# Side-chain replacements in a minibinder against an Acidobacteriota solute-binding protein

The target is a solute-binding protein family 3/N-terminal domain-containing protein from an Acidobacteriota bacterium. Its site comprises an exposed β-strand and the neighboring strand, loops and helices, which a 67-residue minibinder meets with strands and helices of its own. All complexes are modeled, and binding outcomes are predicted from them rather than measured.

Target sequence, possibly a single domain: MRRLLGMLLLVAAPFYSTHRARACGDKLLILGRPLHFRSRPASILAYAPPGSALEPMLASQQWTTAIAKGRHRVIVILTPERLFQVLKAERFDLILVAWAEATESPARVAGTSFPAVVVPVVANVSRENFRNAEKQYGVAIKSTGKSGEYLSEIDRAVGLHDLRMEAAARGKKNQNRGS

Starting binder: METFTIKLPDGDKYQINGDPDDEYLEFMGSTSYDTLKKYLEWYKKNDPETYEKLKKFLDEYEKKKKQ

The two are predicted to dock like this:
């Protein structure tokens, strides 16, 4: 570790990428306002068959602004066949599905792709509907949100994903030590 | 800072950063390189504007990988 880092002084940007994701206490107060920590770029699968609430959201300027700002990668899947093929071939941090379809195949089956976090997208937003989706899944996104809202909920969902990965890693270490 | 949308021949779509820095190139390369590379010749024939952007992106990733 130390010798590797000492060889390349300008490796600073990538050398602690994993530590940046785990840097607790990186919240800073500037001008009396807390800075929101931006999570790392994420790999996002959006299941958006024709007619889903995701379709107009994914095309919206609010969404594309958020994706660019967060530097995320989104793959938009339009059919169940492609959804299952892609999930077998690749892992994702987040899987976006319409909340109305989240408990039904194929979205339900896709949602079992550990460690990916399922993020329901709520159409016809009411306070009650959004709260219910968020309670059920831990996070949710309004289909007609603003870019700041999309960024915030994506960052929160990525945080949940990383916590799941950290918890799984700790469980394995504890088993090995006979905790 | 822009999102660049790419339609794949199989019907999927990518939404990716259109002005990538080195960290994003590494992220995209490790997750998407094979897929984007596989379809590069298709874009050359069928969507030259997207081809030019993809070619530039893939060339930058390949140059970084050689380091």
């Amino acid at each position: 570790m130390r010798r590797l880092l000492g060889m390349l002084l300008l490796v600073a940007a990538p050398f602690y990428s994993t530590h940046r994701a785990r840097a607790c206490g990186d919240k800073l107060l500037i001008l009396g306002r807390p800075l929101h920590f931006r999570s790392r770029p994420a790999s996002i699968l959006a299941y958006a068959p024709p007619g889903s609430a995701l379709e107009p959201m994914l095309a919206s300027q609010q969404w594309t602004t958020a994706i660019a700002k967060g530097r995320h990668r989104v793959i938009v899947i339009l059919t169940p066949e492609r959804l299952f093929q892609v999930l077998k071939a690749e892992r994702f941090d987040l899987i976006l599905v319409a909340w109305a379809e989240a408990t039904e195949s194929p979205a339900r089956v896709a949602g079992t792709s550990f460690p990916a976090v399922v993020v329901p997208v709520v159409a016809n937003v009411s306070r009650e509907n959004f709260r219910n989706a968020e309670k059920q899944y831990g996070v949710a996104i309004k289909s007609t949100g603003k870019s700041g809202e999309y960024l915030s909920e994506i960052d929160r969902a990525v945080g949940l994903h990383d916590l799941r990965m950290e918890a799984a890693a700790r469980g394995k270490k504890n088993q090995n030590r006979g905790s | 800072m822009e999102t660049f949308t790419i339609k794949l021949p199989d019907g999927d779509k990518y939404q990716i950063n259109g002005d990538p820095d080195d960290e994003y190139l590494e992220f995209m390369g490790s997750t998407s390189y094979d897929t984007l590379k596989k379809y590069l010749e298709w874009y050359k024939k069928n969507d030259p504007e997207t081809y030019e952007k993809l070619k530039k992106f893939l060339d930058e990733y390949e140059k970084k990988k050689k380091q």

Each design is made from and compared with the reference, meaning the best binder so far, initially the starting one.

## The first helix and the strands

Design 1 carries E23L, replacing a first-helix glutamate that forms a salt bridge with target Arg71. The result is a large predicted loss. No reliable binding mode emerges, possibly because leucine cannot pair with the arginine's charge.

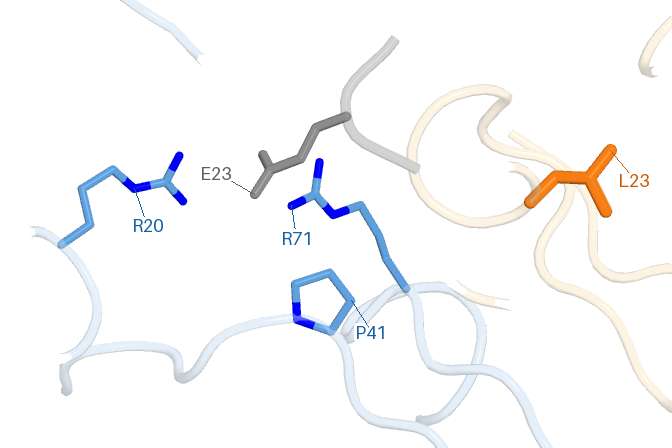
E23L overlaid on the reference pose, with the old side chain gray, the new one orange, and target Arg20, Pro41 and Arg71 blue. In every panel, a dashed line is a polar contact in that particular model; the text counts only contacts that most of the models share.

In design 2, N17I alters a second-strand asparagine that grazes target Ala68, Arg71 and His72. It is predicted to be strongly deleterious. The binder's placement becomes uncertain, which such light contacts do not readily explain.

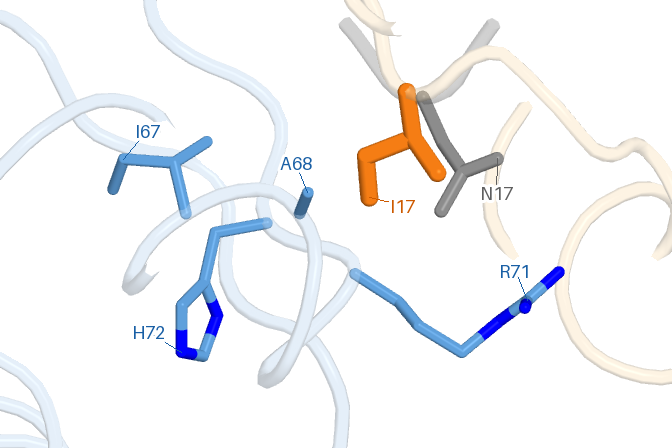
N17I beside target Ile67, Ala68, Arg71 and His72.

Design 3 combines K13I/Y14A/E23N. Binder Lys13 rests against target Val76 and shares a backbone hydrogen bond with it, binder Tyr14 covers target Ile75, and binder Glu23 pairs with target Arg71. A large predicted loss follows, without a dependable complex. Removing the aromatic ring may uncover Ile75, but that effect is not isolated.

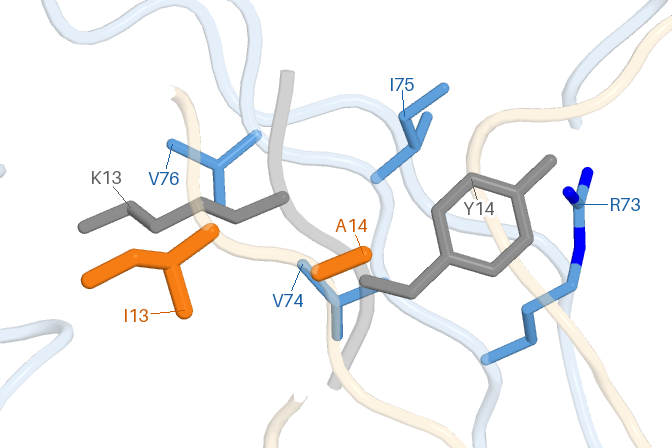
K13I/Y14A overlaid on the reference pose, with target Arg73, Val74, Ile75 and Val76.

Design 4 makes T3S in the first strand, where threonine lies against target Thr64 and hydrogen-bonds to the target backbone at Thr64 and Ala68. The replacement is predicted to be deleterious, and the pose is unresolved. Serine retains the hydroxyl, suggesting that threonine's methyl group supplies packing or orients those bonds.

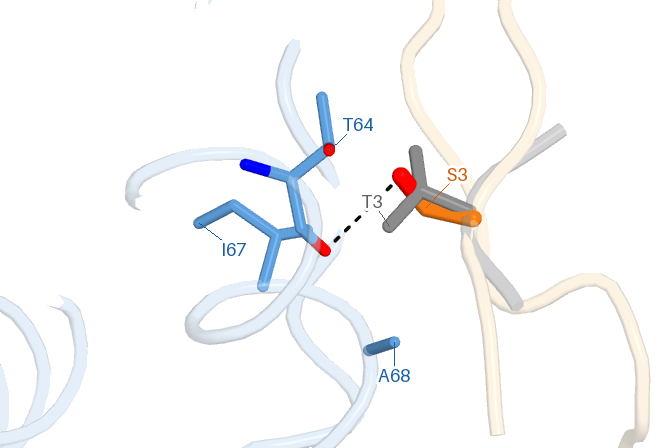
T3S with target Thr64, Ile67 and Ala68.

G11E, in design 5, adds an acidic side chain where the second strand just brushes target Leu78. The predicted loss is large. The binder cannot be placed reliably, perhaps because this position needs glycine's small size or backbone freedom.

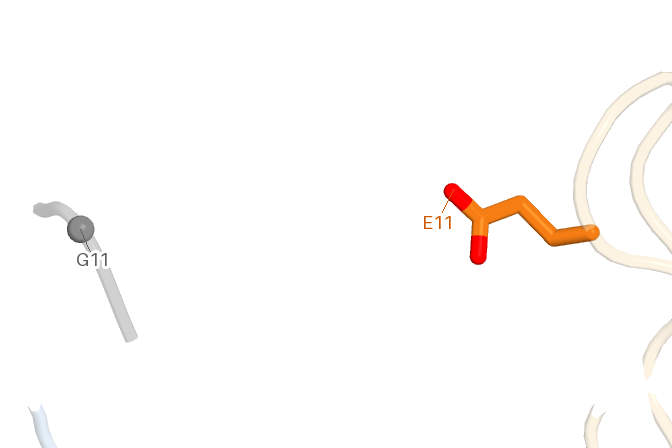
G11E overlaid on the reference pose, with no target residue near enough to draw.

Design 6 introduces D12N at an aspartate that contacts target Ile75 and Ile77 and forms a salt bridge with target Arg82. It is predicted to be strongly deleterious, leaving no well-defined complex. Asparagine is similar in size but neutral, so the negative charge probably matters.

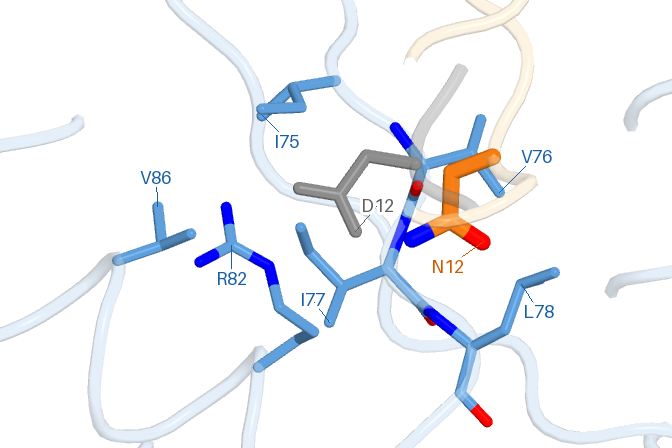
D12N overlaid on the reference pose, with target Ile75, Ile77 and Arg82.

## The strand pairing and its flanking contacts

Design 7 carries Q15G/Y24P/F27Y. Binder Gln15 hydrogen-bonds to target Trp63 and the backbone of target Leu58, and meets target Val74 through packing and backbone pairing. Binder Tyr24 leans on target Arg71 and bonds to the backbone of target His72, while binder Phe27 covers target Pro41, Ala42, Ser43 and Arg73. The combination gives a large predicted loss and an uncertain pose. Glycine removes side-chain contacts and proline may distort the helix, though their effects cannot be separated.

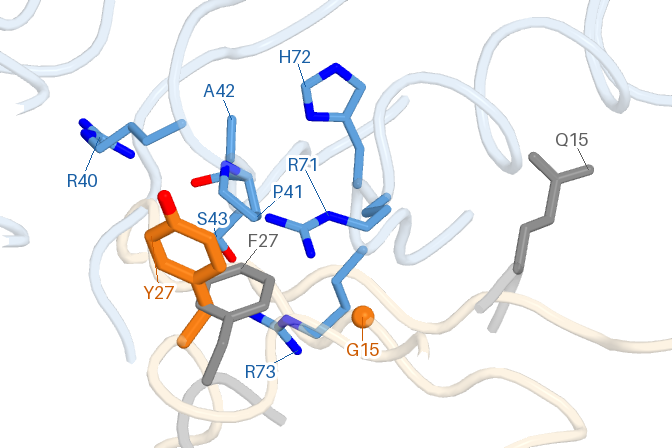
Q15G/F27Y overlaid on the reference pose, with target Pro41, Ala42, Ser43 and Arg73.

In design 8, K13R/Q15I/E23D changes the residues paired with target Val76, Val74 and Arg71, respectively. The set is predicted to be strongly deleterious, and no credible arrangement appears. Two replacements preserve charge, making the missing glutamine amide a plausible but unproven cause.

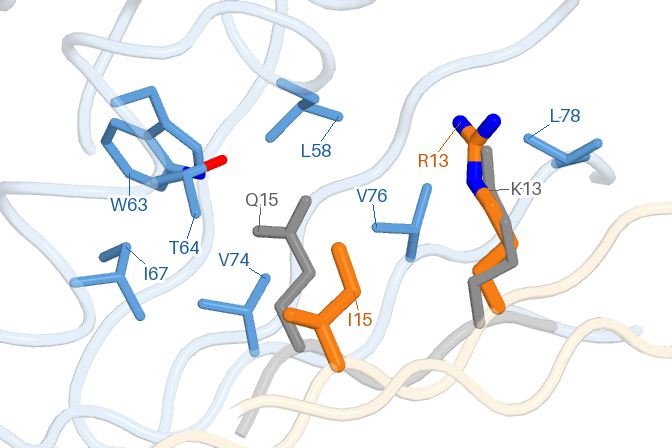
K13R/Q15I with target Leu58, Trp63, Val74 and Val76.

Design 9 tests N17E at the asparagine that skims target Ala68, Arg71 and His72. A large predicted loss results, with no settled pose despite the nearby arginine. Since isoleucine fares similarly, asparagine may support the binder's local conformation.

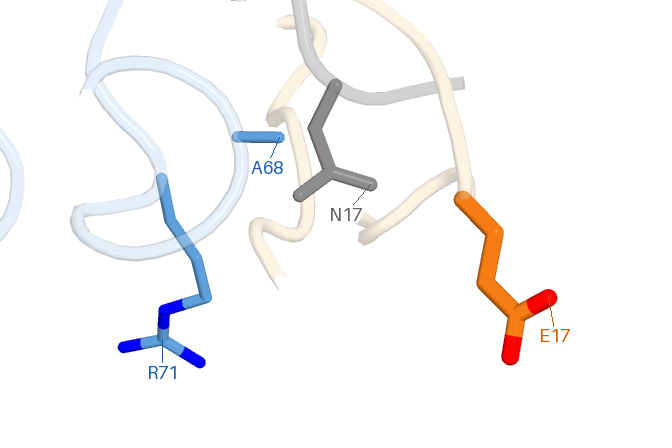
N17E overlaid on the reference pose, with target Ala68 and Arg71.

Design 10, Q15I/F27H/S32L, replaces the glutamine bonded to target Leu58 and Trp63, the phenylalanine over target Pro41 to Ser43, and a second-helix serine hydrogen-bonded to target Arg73. Together these are predicted to be strongly deleterious. The binding mode is unclear; both lost hydrogen bonds and a more polar ring could contribute.

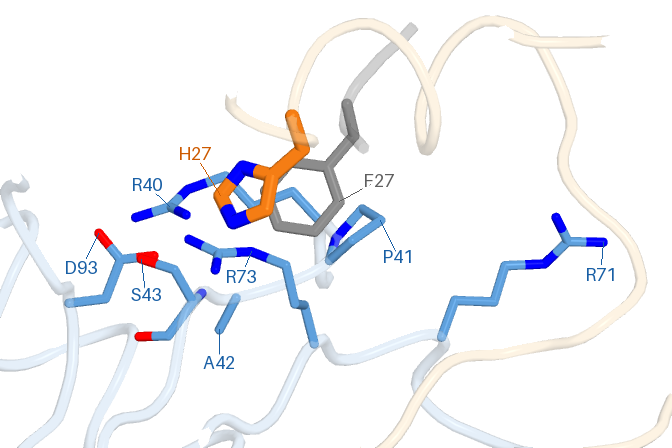
F27H with target Pro41, Ala42, Ser43 and Arg73.

E2R/E23P/F27Y makes up design 11. Binder Glu2 scarcely reaches target Ala68, binder Glu23 pairs with target Arg71, and binder Phe27 covers the patch around target Ala42. The predicted loss is large, with no trustworthy placement. Proline may disturb the helix, or the added hydroxyl may suit the patch poorly.

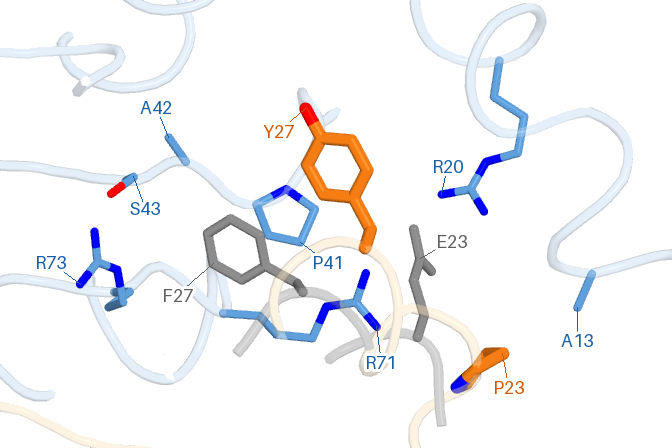
E23P/F27Y overlaid on the reference pose, with target Pro41, Ala42, Arg71 and Arg73.

## The binder's loops and helices

Design 12, D10T/D21F/E23Y, removes acidic partners of target Arg82 (binder Asp10) and target Arg71 (binder Asp21 and Glu23). It is predicted to be deleterious. The binder shifts: its Thr10 rests on target Arg82, and neither new aromatic residue keeps a stable contact. Binder Glu26 gains a salt bridge to target Arg73, but binder Tyr24 leaves target Arg71 and His72, and binder Phe27 leaves target Pro41. Collectively, the acidic residues may help position the first helix.

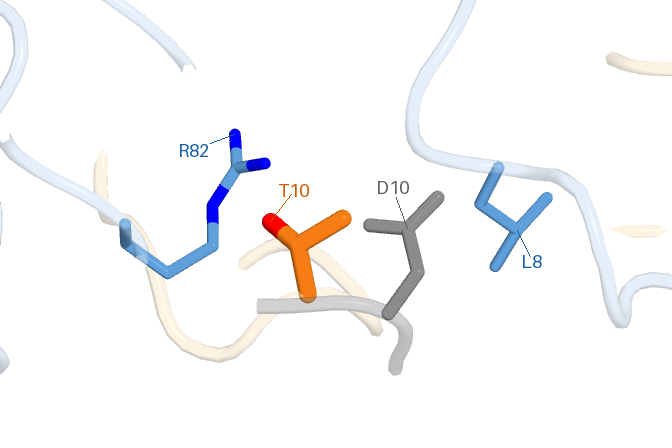
D10T with target Leu8 and Arg82, the reference binder overlaid on the new pose.

Design 13 carries M1G/T31Q/E41D. Binder Met1 lies on target Ala68, binder Thr31 hydrogen-bonds to target Arg73, and binder Glu41 has no persistent target contact. The outcome is a predicted gain, and this design becomes the reference. Binder Gln31 keeps the hydrogen bond and also packs against target Arg73, while binder Gly1 only grazes target Ala68 and binder Asp41 stays unengaged. Glutamine's longer reach may help, although it is not tested alone. The salt bridge from binder Glu23 to target Arg71 disappears, so it seems dispensable here.

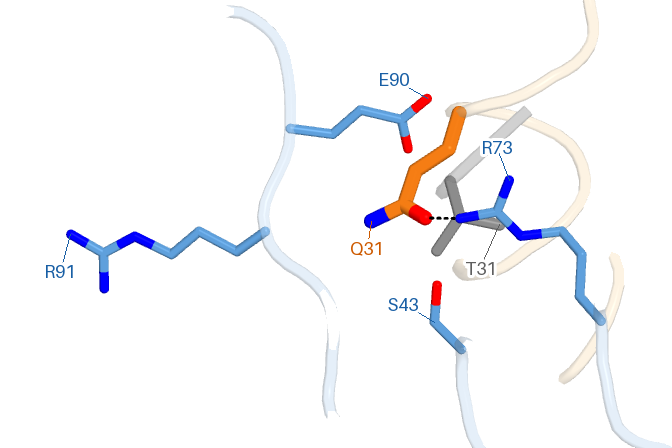
T31Q with target Ser43, Arg73, Glu90 and Arg91.

## The second strand and the helices

Design 14 makes K13I alone, at the lysine that packs and pairs backbones with target Val76. It is predicted to be strongly beneficial and is carried forward in the new reference. Binder Ile13 keeps both interactions, while binder Gln31 leaves target Arg73 to lie against target Glu90. A nonpolar, β-branched residue probably steadies the strand and suits the valine opposite. The loss in design 3 therefore likely reflects its other replacements or its different background.

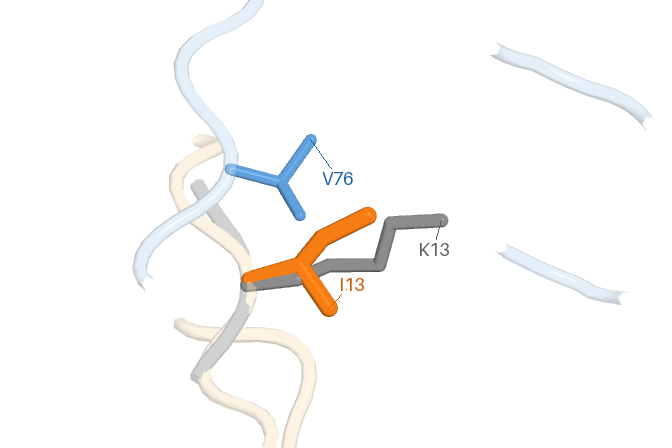
K13I opposite target Val76.

Design 15 combines Q15I/M28H/K65L. Binder Gln15 bonds to target Leu58, Trp63 and Val74, binder Met28 lies along target Arg73, and binder Lys65, in the third helix, makes no lasting target contact. A large predicted loss follows, with an indeterminate pose. Either interface replacement could be responsible.

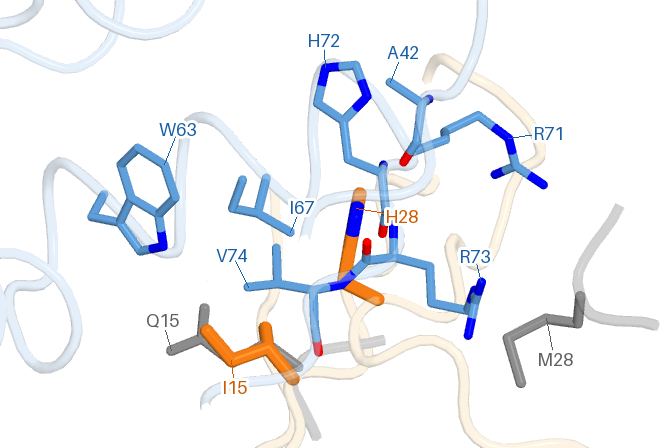
Q15I/M28H overlaid on the reference pose, with target Trp63, Arg73 and Val74.

In design 16, M28H/L36F/K64Y changes the methionine against target Arg73 and two helical residues that do not consistently reach the target. The set is predicted to be strongly deleterious, and no reliable complex forms. Histidine may fit the arginine less well than flexible methionine, or the other replacements may disturb the fold.

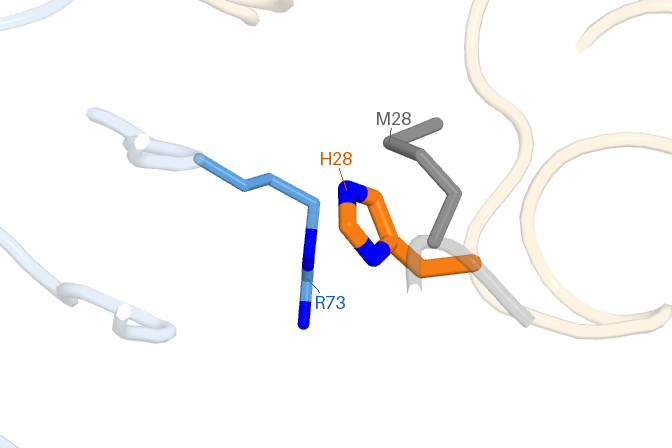
M28H beside target Arg73.

Design 17 places G11L at the glycine that brushes target Leu78. The predicted loss is large. Binder Leu11 does pack against target Leu78, but binder Thr3 loses its bond to the backbone of target Ala68, and binder Gln31 returns from target Glu90 to Arg73. As with glutamate, a side chain here may strain the strand, outweighing the added contact.

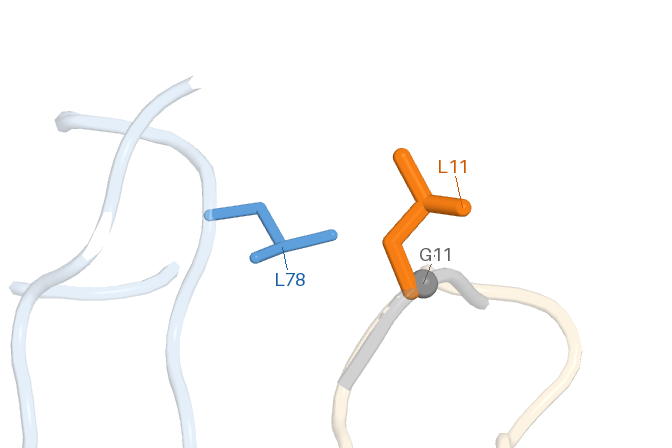
G11L beside target Leu78.

Design 18 isolates Q15I, at the glutamine linking target Leu58, Trp63 and Val74. It is predicted to be strongly deleterious, with no convincing pose. Isoleucine could preserve backbone pairing but cannot make side-chain hydrogen bonds. A need for the amide would fit the losses in every design that replaces this glutamine.

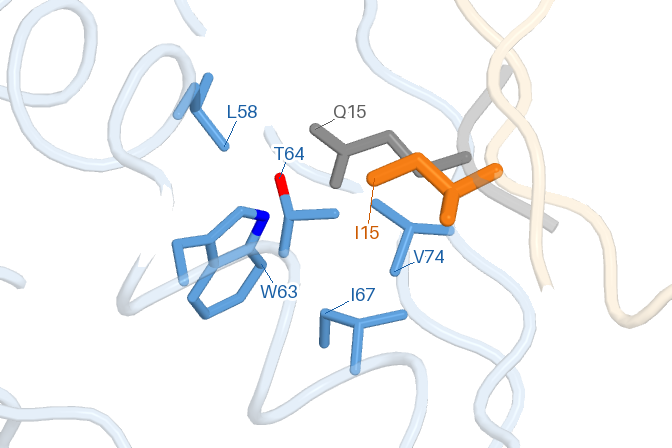
Q15I with target Leu58, Trp63, Thr64, Ile67 and Val74.

## The whole interface

The best binder is design 14, M1G/K13I/T31Q/E41D relative to the start, with a large predicted gain and a confidently modeled interface.

Its sequence: GETFTIKLPDGDIYQINGDPDDEYLEFMGSQSYDTLKKYLDWYKKNDPETYEKLKKFLDEYEKKKKQ

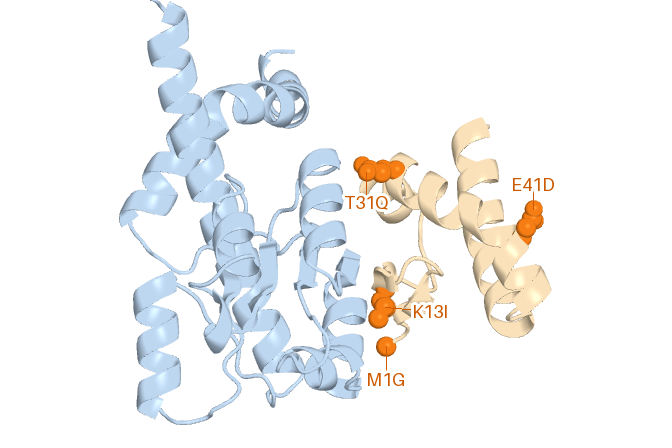
The final complex, with the target pale blue, the binder pale orange and the side chains changed by M1G/K13I/T31Q/E41D as orange spheres.

The predictions favor a binder strand paired with target Val74 and Val76. Single replacements support glycine at binder position 11, aspartate at 12 facing target Arg82, isoleucine at 13 against target Val76, and glutamine at 15 reaching target Leu58 and Trp63. They also favor keeping binder Thr3, Asn17 and Glu23, although the last loses its salt bridge.

Around this core, the models favor aromatic or flexible nonpolar packing from binder Tyr14, Tyr24, Phe27 and Met28, an acidic binder Asp21 near target Arg71, and polar binder Gln31 and Ser32 near target Glu90 and Arg73. These preferences are less certain because they come from combined replacements. The predictions argue against adding bulk at binder position 11, neutralizing position 12, or trading side-chain hydrogen bonds and salt bridges for hydrophobic surface.